Q: The target is an acyl carrier protein from Alphaproteobacteria, with the sequence: MSTPHKRAMEAVLEAADLDIKVALEERGITDKHSEEADDTILDVAILHAWRIFVRINEAQGLTVDPGLFVDLASELAEDMAEDREQ

The starting nanobody, numbered sequentially along its chain, is: QVQLQESGGGLVQAGGSLRLSCAASGSHFRLKTMGWYRQAPGKQRELVAAILGRYLIIYANSVKGRFTISRDNAANTVYLQMNSLKPEDTAVYYCNVLIWYRGGPLEEYWGQGTQVTVSS

The two are predicted to dock like this:
């Protein structure tokens, strides 16, 4: 991933972290390793990634490519699964 | 291990409708993403529609407004409602899922495919 794309992905993950914490608190999820926590984390992270992906492409005058996003979302999910191994 | 079974394909006249189903079976698992892809003769497999997580739904531009993806979590089944079908929708349609087991990597599974043929 190029340096600009790496920085953009880091910003998405940082924004997702905040919203993840809020979503877990709102739903009363205290076991952060539960299946419901995993589902909530994935839902929030993927939505943020989609919003950023659309915004970046539109800002560059590019047509949003849904297939490309689905491929990138699979990579995001793999990274989050690795972080959740412990 | 997970097995996917697509159904609902067939021959239909242009302007008609079909509903595809993809039922997941196997060991205990949780579907994380679900989608439909299609491949026409001589073409690359392309995304049709996907549900990412529980809420984000994404469609290929060529099917927006005509196709609707949905799921029944209790039945581990994903659906594709295809309306206003065109001959260019003719393809083999494949169900695709990503599954996560706690403590493990994501696993990707594909169905065997179901033929959709739209006659003019």
């Amino acid at each position: 991933m190029s340096t600009p794309h790496k920085r953009a992905m880091e910003a998405v993950l940082e924004a997702a972290d905040l919203d993840i914490k809020v979503a877990l608190e709102e739903r009363g999820i205290t076991d952060k390793h539960s299946e419901e926590a995993d589902d909530t984390i994935l839902d929030v992270a993927i939505l943020h990634a989609w919003r950023i992906f659309v915004r970046i492409n539109e800002a560059q005058g590019l047509t949003v490519d849904p297939g490309l996003f689905v491929d990138l979302a699979s990579e995001l999910a793999e990274d989050m699964a690795e972080d959740r191994e412990q | 291990q997970v097995q996917l079974q697509e159904s609902g394909g067939g021959l239909v006249q242009a302007g008609g409708s079909l509903r595809l189903s993809c039922a997941a079976s196997g060991s205990h698992f949780r579907l994380k993403t679900m989608g439909w892809y299609r491949q026409a003769p001589g073409k690359q497999r392309e995304l049709v529609a996907a549900i990412l997580g529980r809420y984000l739904i994404i469609y290929a531009n060529s099917v927006k407004g005509r196709f609707t993806i949905s799921r029944d979590n209790a039945a581990n089944t994903v659906y594709l409602q295809m309306n206003s079908l065109k001959p260019e929708d003719t393809a083999v349609y494949y169900c695709n899922v990503l599954i996560w087991y706690r403590g493990g990597p994501l696993e990707e599974y594909w169905g065997q495919g179901t033929q959709v043929t739209v006659s003019s």

A: Every structure and binding effect here is computed, and none of these binders has been made or tested.

Q: In what direction, if any, would E107Q move binding to the target?

A: Predicted binding stays about where it is. The replacement removes a negative charge from the binder's CDR3, but neither version has a reliable pose, so contacts offer no explanation. The starting design remains the template.

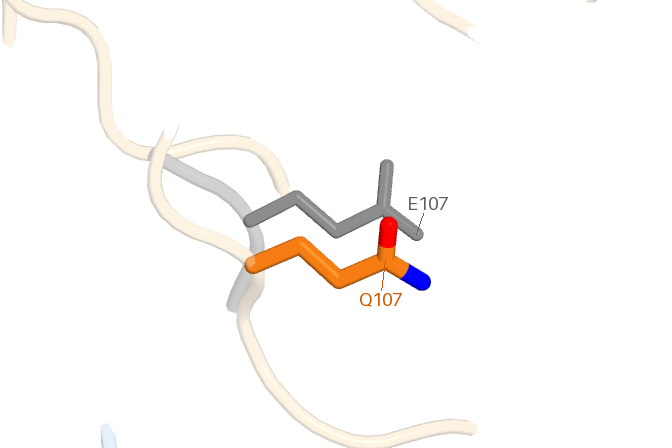
E107Q, with no target residue near enough to draw; close-ups show the old side chain in gray, the new in orange and target residues in blue. In every panel, a dashed line is a polar contact in that particular model; a bond that most other predictions lack is treated as absent in the text.

Q: How would R54K change the binder's engagement with the target?

A: It weakens predicted engagement. Lysine keeps the positive charge at this CDR2 position, which suggests that charge alone is not what matters. Both poses are too uncertain to say more.

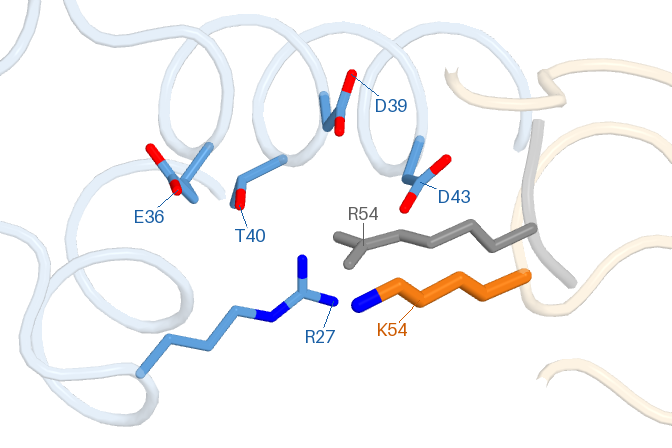
R54K with the target's Arg27, Glu36, Asp39, Thr40 and Asp43.

Q: Is there any binding benefit from R54Y?

A: None; it is a predicted liability. An aromatic ring takes the place of the flexible, charged arginine, and the complex remains too poorly defined to show why that hurts.

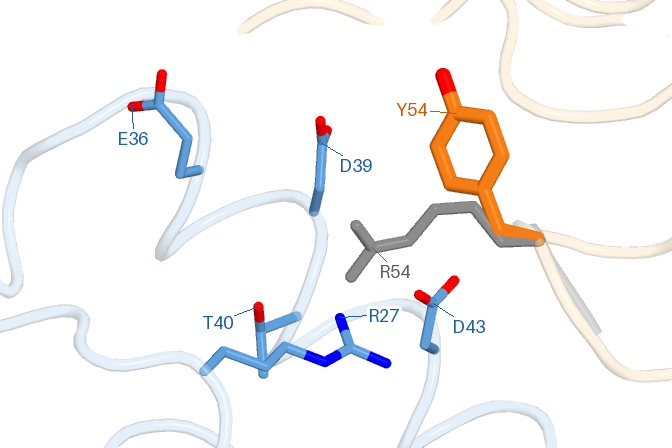
R54Y with the target's Arg27, Glu36, Asp39, Thr40 and Asp43.

Q: Does the Y55R variant retain less affinity than the template?

A: Yes, it is predicted to retain less. The target is acidic overall, yet trading this CDR2 tyrosine for a positive charge does not help. No dependable contacts are available for either version.

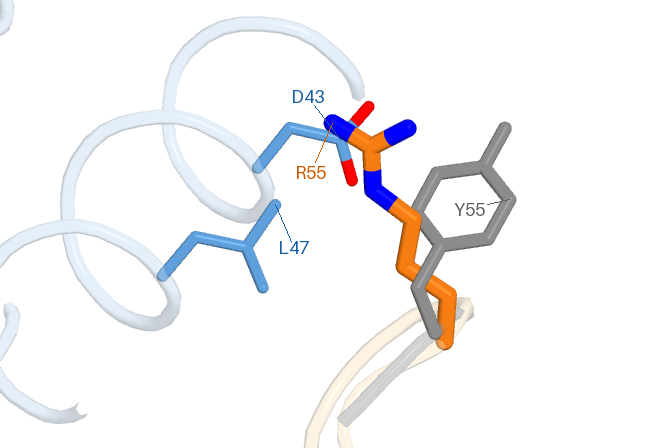
Y55R near the target's Asp43 and Leu47, with the old binder laid onto the new pose.

Q: Does Y55W strengthen or weaken the complex?

A: It weakens the modelled complex. Tryptophan is still aromatic, but it is larger and lacks tyrosine's hydroxyl. With the pose unresolved, either difference could be responsible.

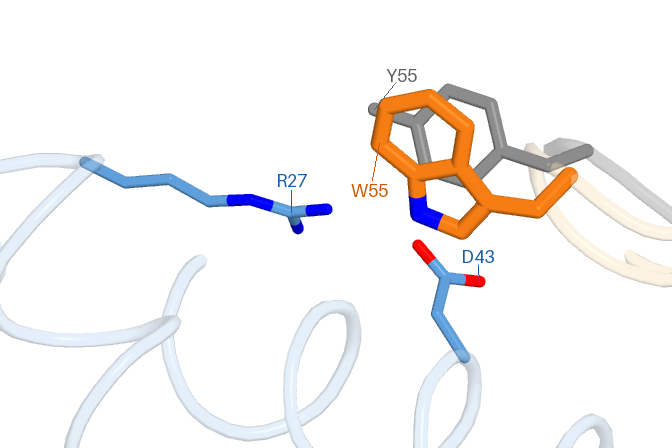
Y55W with the target's Arg27 and Asp43.

Q: Which way, if any, would R54L move binding?

A: Neither way, in the prediction. Leucine removes the charge at no apparent cost, although the binder still has no settled placement. The template is unchanged.

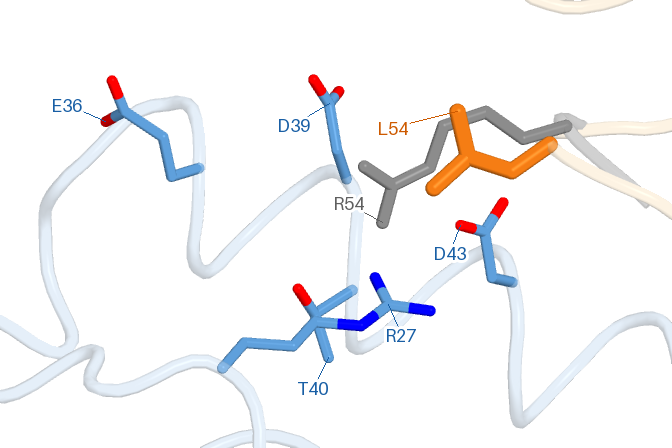
R54L with the target's Arg27, Glu36, Asp39, Thr40 and Asp43.

Q: How would R54P change engagement?

A: It strengthens predicted engagement. A credible pose now appears, with the binder's Pro54 resting against the target's Asp43. Proline restricts the backbone in a way that arginine, lysine, tyrosine and leucine cannot, so it may hold CDR2 in a shape that suits the target's helix. R54P enters the template.

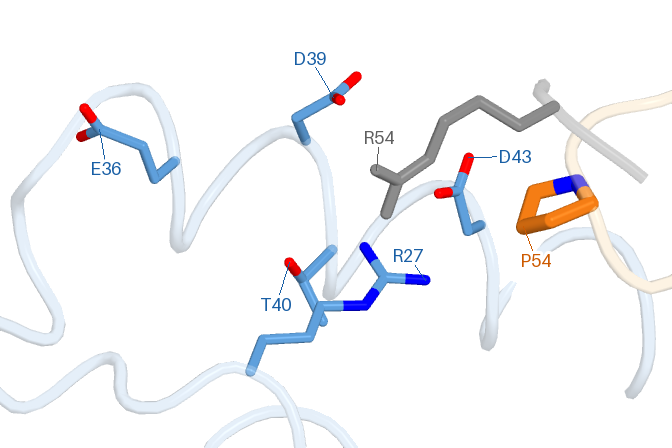
R54P with the target's Arg27, Glu36, Asp39, Thr40 and Asp43.

Q: Does Y55E bring any binding benefit?

A: No, it is a large predicted liability. In the template, the binder's Tyr55 hydrogen-bonds to the target's Arg27 and lies against Asp43, Val44 and Leu47. With glutamate, the pose becomes unreliable. It removes the ring and would put a negative charge near Asp43, and both probably count against it.

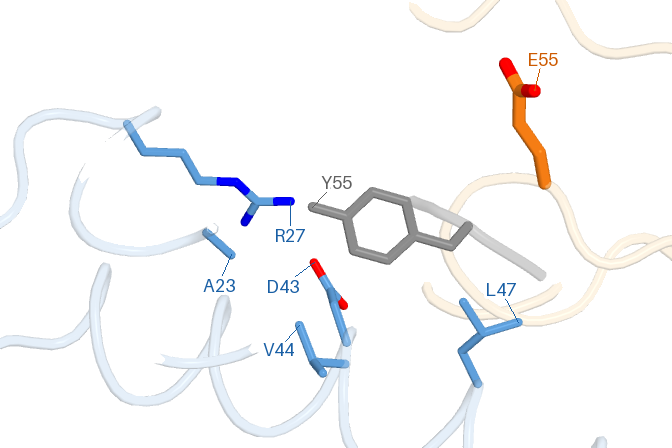
Y55E with the target's Ala23, Arg27, Asp43, Val44 and Leu47.

Q: Does the K32E variant retain less affinity than the template?

A: Yes, far less is predicted. Lys32, in the binder's CDR1, forms salt bridges with the target's Asp39 and Asp43, hydrogen-bonds to the Asp39 backbone and touches Leu42. Reversing the charge likely turns attraction into repulsion, and no trustworthy pose remains.

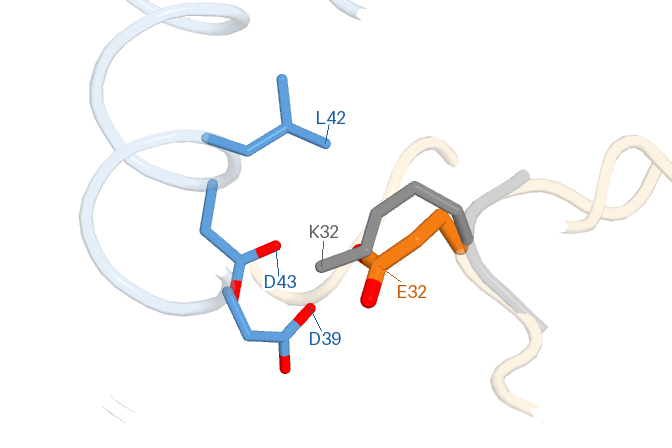
K32E with the target's Asp39, Leu42 and Asp43, the variant laid onto the earlier design's pose.

Q: Does Y55A strengthen or weaken the complex?

A: It greatly weakens the predicted complex, and the binder loses its defined placement. Alanine's methyl group can neither bond to the target's Arg27 nor cover Val44 and Leu47 as the ring does. Since no charge is added, losing tyrosine seems costly in itself.

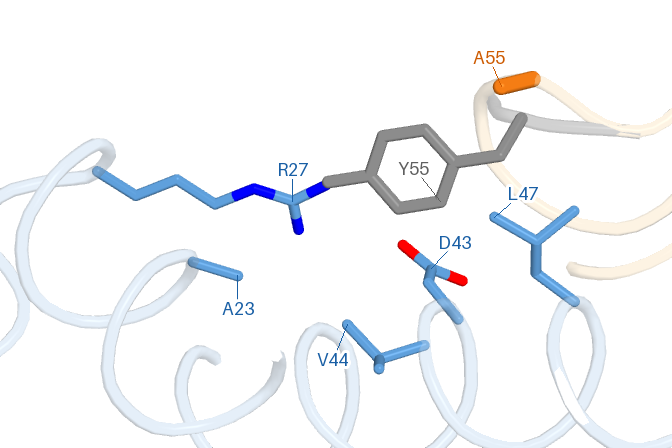
Y55A with the target's Ala23, Arg27, Asp43, Val44 and Leu47.

Q: In what direction would Y55Q move binding?

A: Sharply downward in the prediction, with an uncertain pose. Glutamine could in principle hydrogen-bond to the target's Arg27, but it has no broad, flat face to set against the helix. Polarity alone appears insufficient.

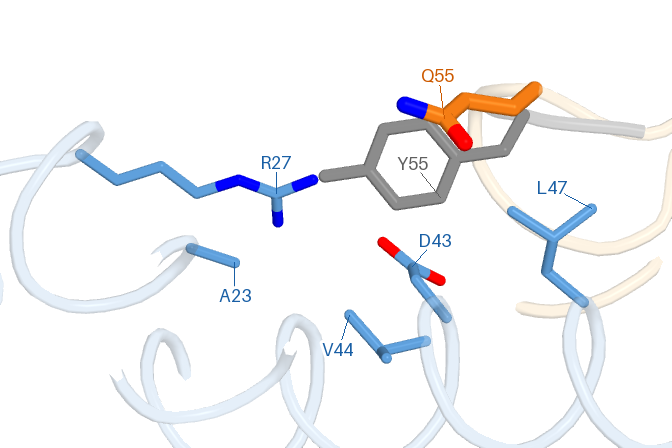
Y55Q with the target's Ala23, Arg27, Asp43, Val44 and Leu47.

Q: What would Y55I do to engagement?

A: It severely weakens predicted engagement, leaving the pose in doubt. Isoleucine is hydrophobic, like the target's Val44 and Leu47, but it is short, branched and unable to hydrogen-bond through its side chain. The site seems to want tyrosine's combination of ring and hydroxyl.

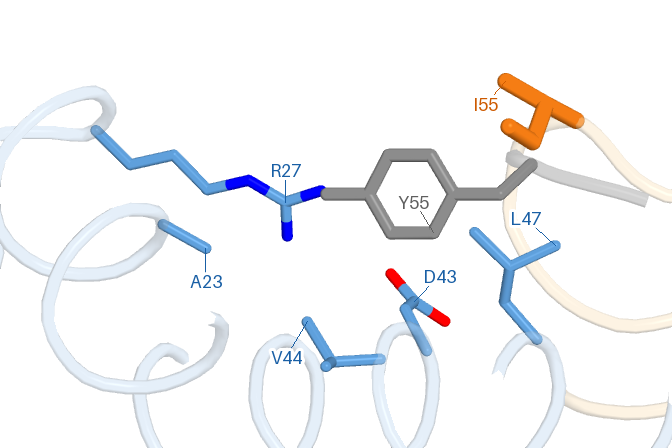
Y55I with the target's Ala23, Arg27, Asp43, Val44 and Leu47.

Q: Is there any binding benefit from L98R?

A: Yes, a large predicted benefit. Leu98, in the binder's CDR3, only grazes the target's Ser74. Arginine makes a salt bridge with Asp71, hydrogen-bonds to Ser74 and the Val70 backbone, and lies against Val70. Its length and charged tip appear well matched to this partly polar patch.

Elsewhere, the binder's Arg30 gains a salt bridge with the target's Glu35, its Leu52 meets Val70, and its Arg102 bonds to the Ser34 backbone, while its Lys32 loses the bond to the Asp39 backbone. L98R joins R54P in the template.

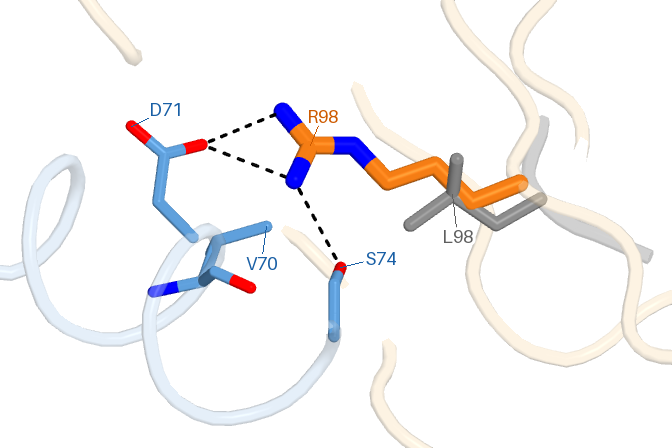
L98R with the target's Val70, Asp71 and Ser74.

Q: Does the P54R variant retain less affinity than the template?

A: Yes, it is predicted to retain less. Where proline only touches the target's Asp43, arginine forms salt bridges with Glu36 and Asp43, hydrogen-bonds to Thr40 and contacts Asp39, but it also comes close to the positive Arg27. Meanwhile, the binder's Tyr55 loses its hold on the target's Arg27, Val44 and Leu47.

The binder's Ile58 and Arg102 do gain contacts, with the target's Phe69 and Arg84 backbone respectively. Still, dislodging the tyrosine and crowding like charges seem to outweigh the gains. Pro54 stays.

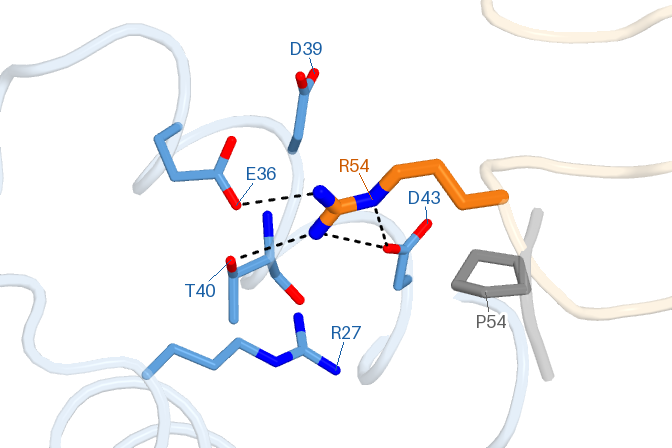
P54R with the target's Arg27, Glu36, Asp39, Thr40 and Asp43.

Q: Does R30I strengthen or weaken the complex?

A: Neither; predicted binding is about the same. Arg30, in the binder's CDR1, has salt bridges with the target's Glu35 and Asp39, whereas isoleucine makes no lasting contact. The binder's Arg98 also stops packing against Val70. Those bridges may be worth little, as often happens when charges are exposed to water.

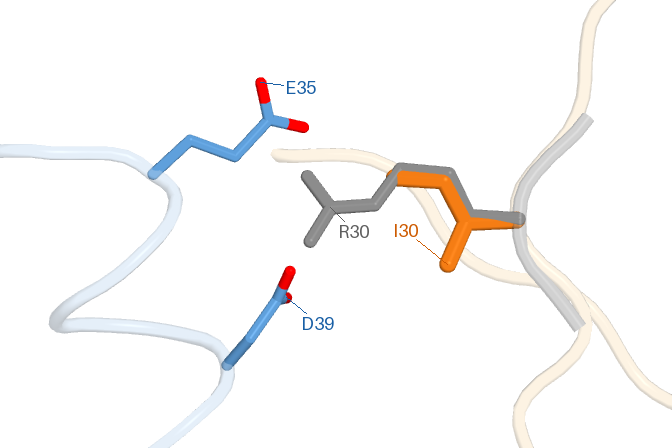
R30I with the target's Glu35 and Asp39.

Q: Which way, if any, would R30L move binding?

A: It stays put in the prediction. Leucine also gives up both salt bridges without finding a stable partner, while the binder's Trp100 gains a hydrogen bond to the target's Ala77 backbone. This supports the idea that the charge here is dispensable. The template keeps Arg30.

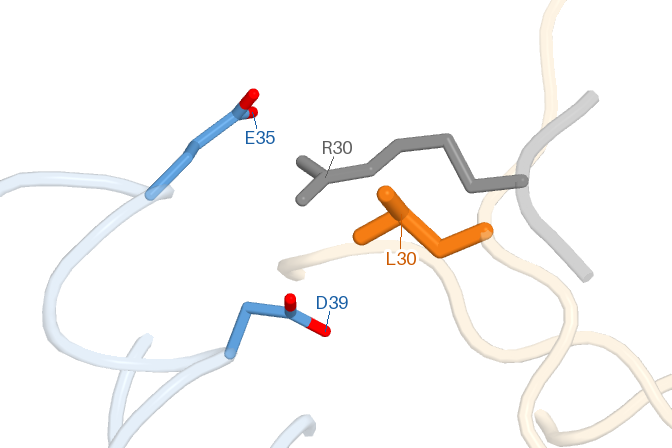
R30L with the target's Glu35 and Asp39.

Q: How would L56E change engagement?

A: It greatly weakens predicted engagement. Leu56, in the binder's CDR2, nestles against the target's Trp50 and Phe69, and with glutamate the pose is no longer dependable. Pressing a carboxylate against these aromatic rings would likely strip away its water without offering it a charged partner.

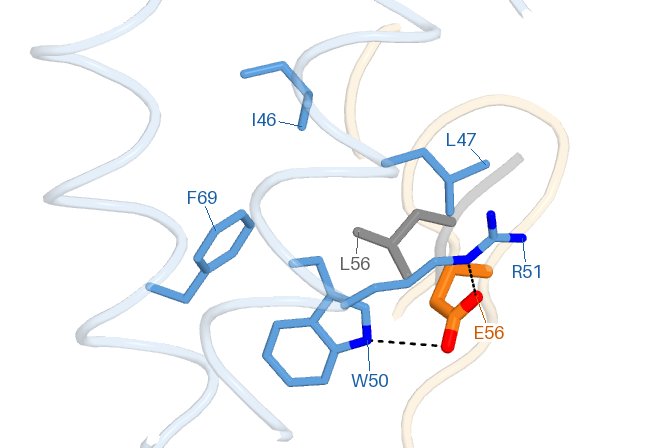
L56E with the target's Ile46, Leu47, Trp50, Arg51 and Phe69.

Q: Does W100V bring any binding benefit?

A: Yes, a predicted benefit. Trp100, in the binder's CDR3, touches the target's Asp38, Leu42 and Ala81, while valine sits against Ala77 instead. The binder's Gly103 gains a backbone-to-backbone hydrogen bond with Ala81, so the smaller side chain may let the loop settle closer. This comes despite the binder's Arg30 losing its bridge to Glu35 and its Arg98 losing the bond to the Val70 backbone. W100V enters the template.

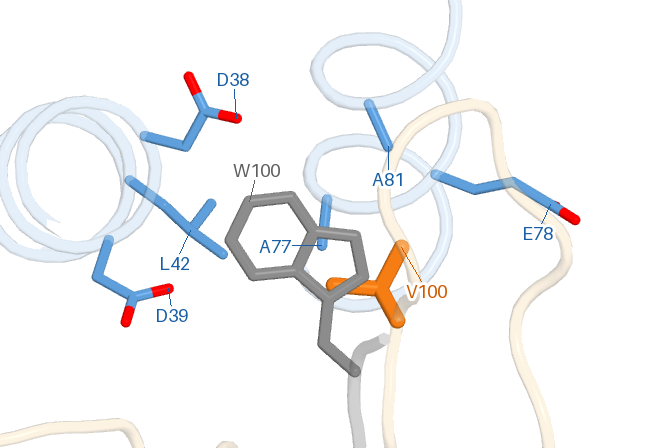
W100V with the target's Asp38, Asp39, Leu42, Ala77, Glu78 and Ala81.

Q: Does the Y55G variant retain less affinity than the template?

A: Yes, less is predicted. Glycine keeps none of tyrosine's contacts with the target's Arg27, Asp43, Val44 and Leu47. The binder's own Leu47 and Leu52 also come away from Val70, and its Leu56 from Phe69. New contacts, from the binder's Arg30 to Glu35 and its Pro54 to Ile46, do not compensate. Tyr55 appears to help seat the neighboring hydrophobic residues, and it stays.

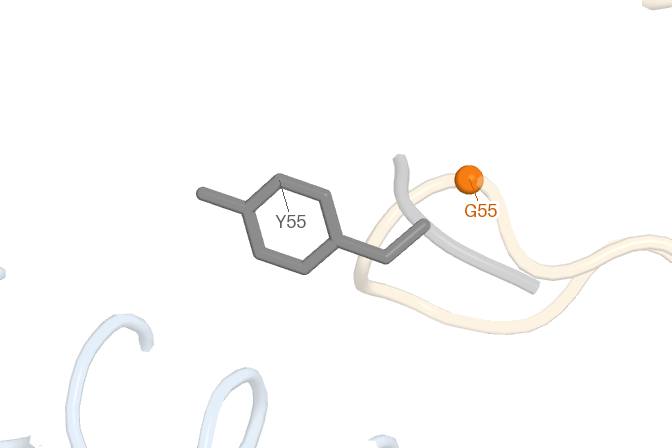
Y55G, with the old binder laid onto the new pose and no target residue near enough to draw.

Q: Which design comes out best overall?

A: The one carrying R54P+L98R+W100V, which has a confidently modelled interface and is predicted to bind far better than the start. Its sequence is: QVQLQESGGGLVQAGGSLRLSCAASGSHFRLKTMGWYRQAPGKQRELVAAILGPYLIIYANSVKGRFTISRDNAANTVYLQMNSLKPEDTAVYYCNVRIVYRGGPLEEYWGQGTQVTVSS

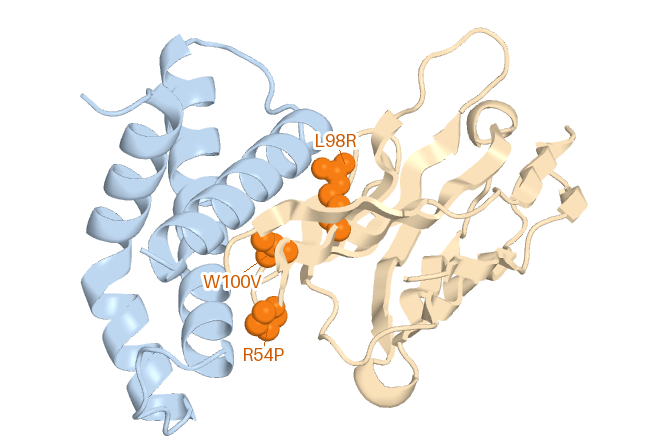
The whole final complex, with the target in pale blue, the binder in pale orange and side chains that differ from the start as orange spheres.

Q: What does this target want from a binder?

A: The predictions favor a hydrophobic center flanked by well-placed positive charges. The binder's Leu52, Leu56 and Ile58, with framework Leu47, cover a patch that includes the target's Ile46, Trp50, Pro66, Phe69 and Val70. Of those binder positions, only 56 is probed directly. Beside them, the models prefer proline at 54 and tyrosine at 55, whose ring lies on the target's helix while it bonds to Arg27.

The favored charges are the binder's Lys32, paired with the target's Asp43, and its Arg98, which reaches Asp71 and Ser74. At 100, compact valine is preferred to tryptophan. The binder's Arg102 and Leu106 add contacts with the target's Asp38 and Glu78, though their importance is untested.

The predictions argue against acidic residues at binder positions 32, 55 and 56, and against every replacement tried for Tyr55. They also discourage chasing salt bridges for their own sake: those of Arg30 appear expendable, and those of Arg54 come at the expense of the tyrosine's contacts.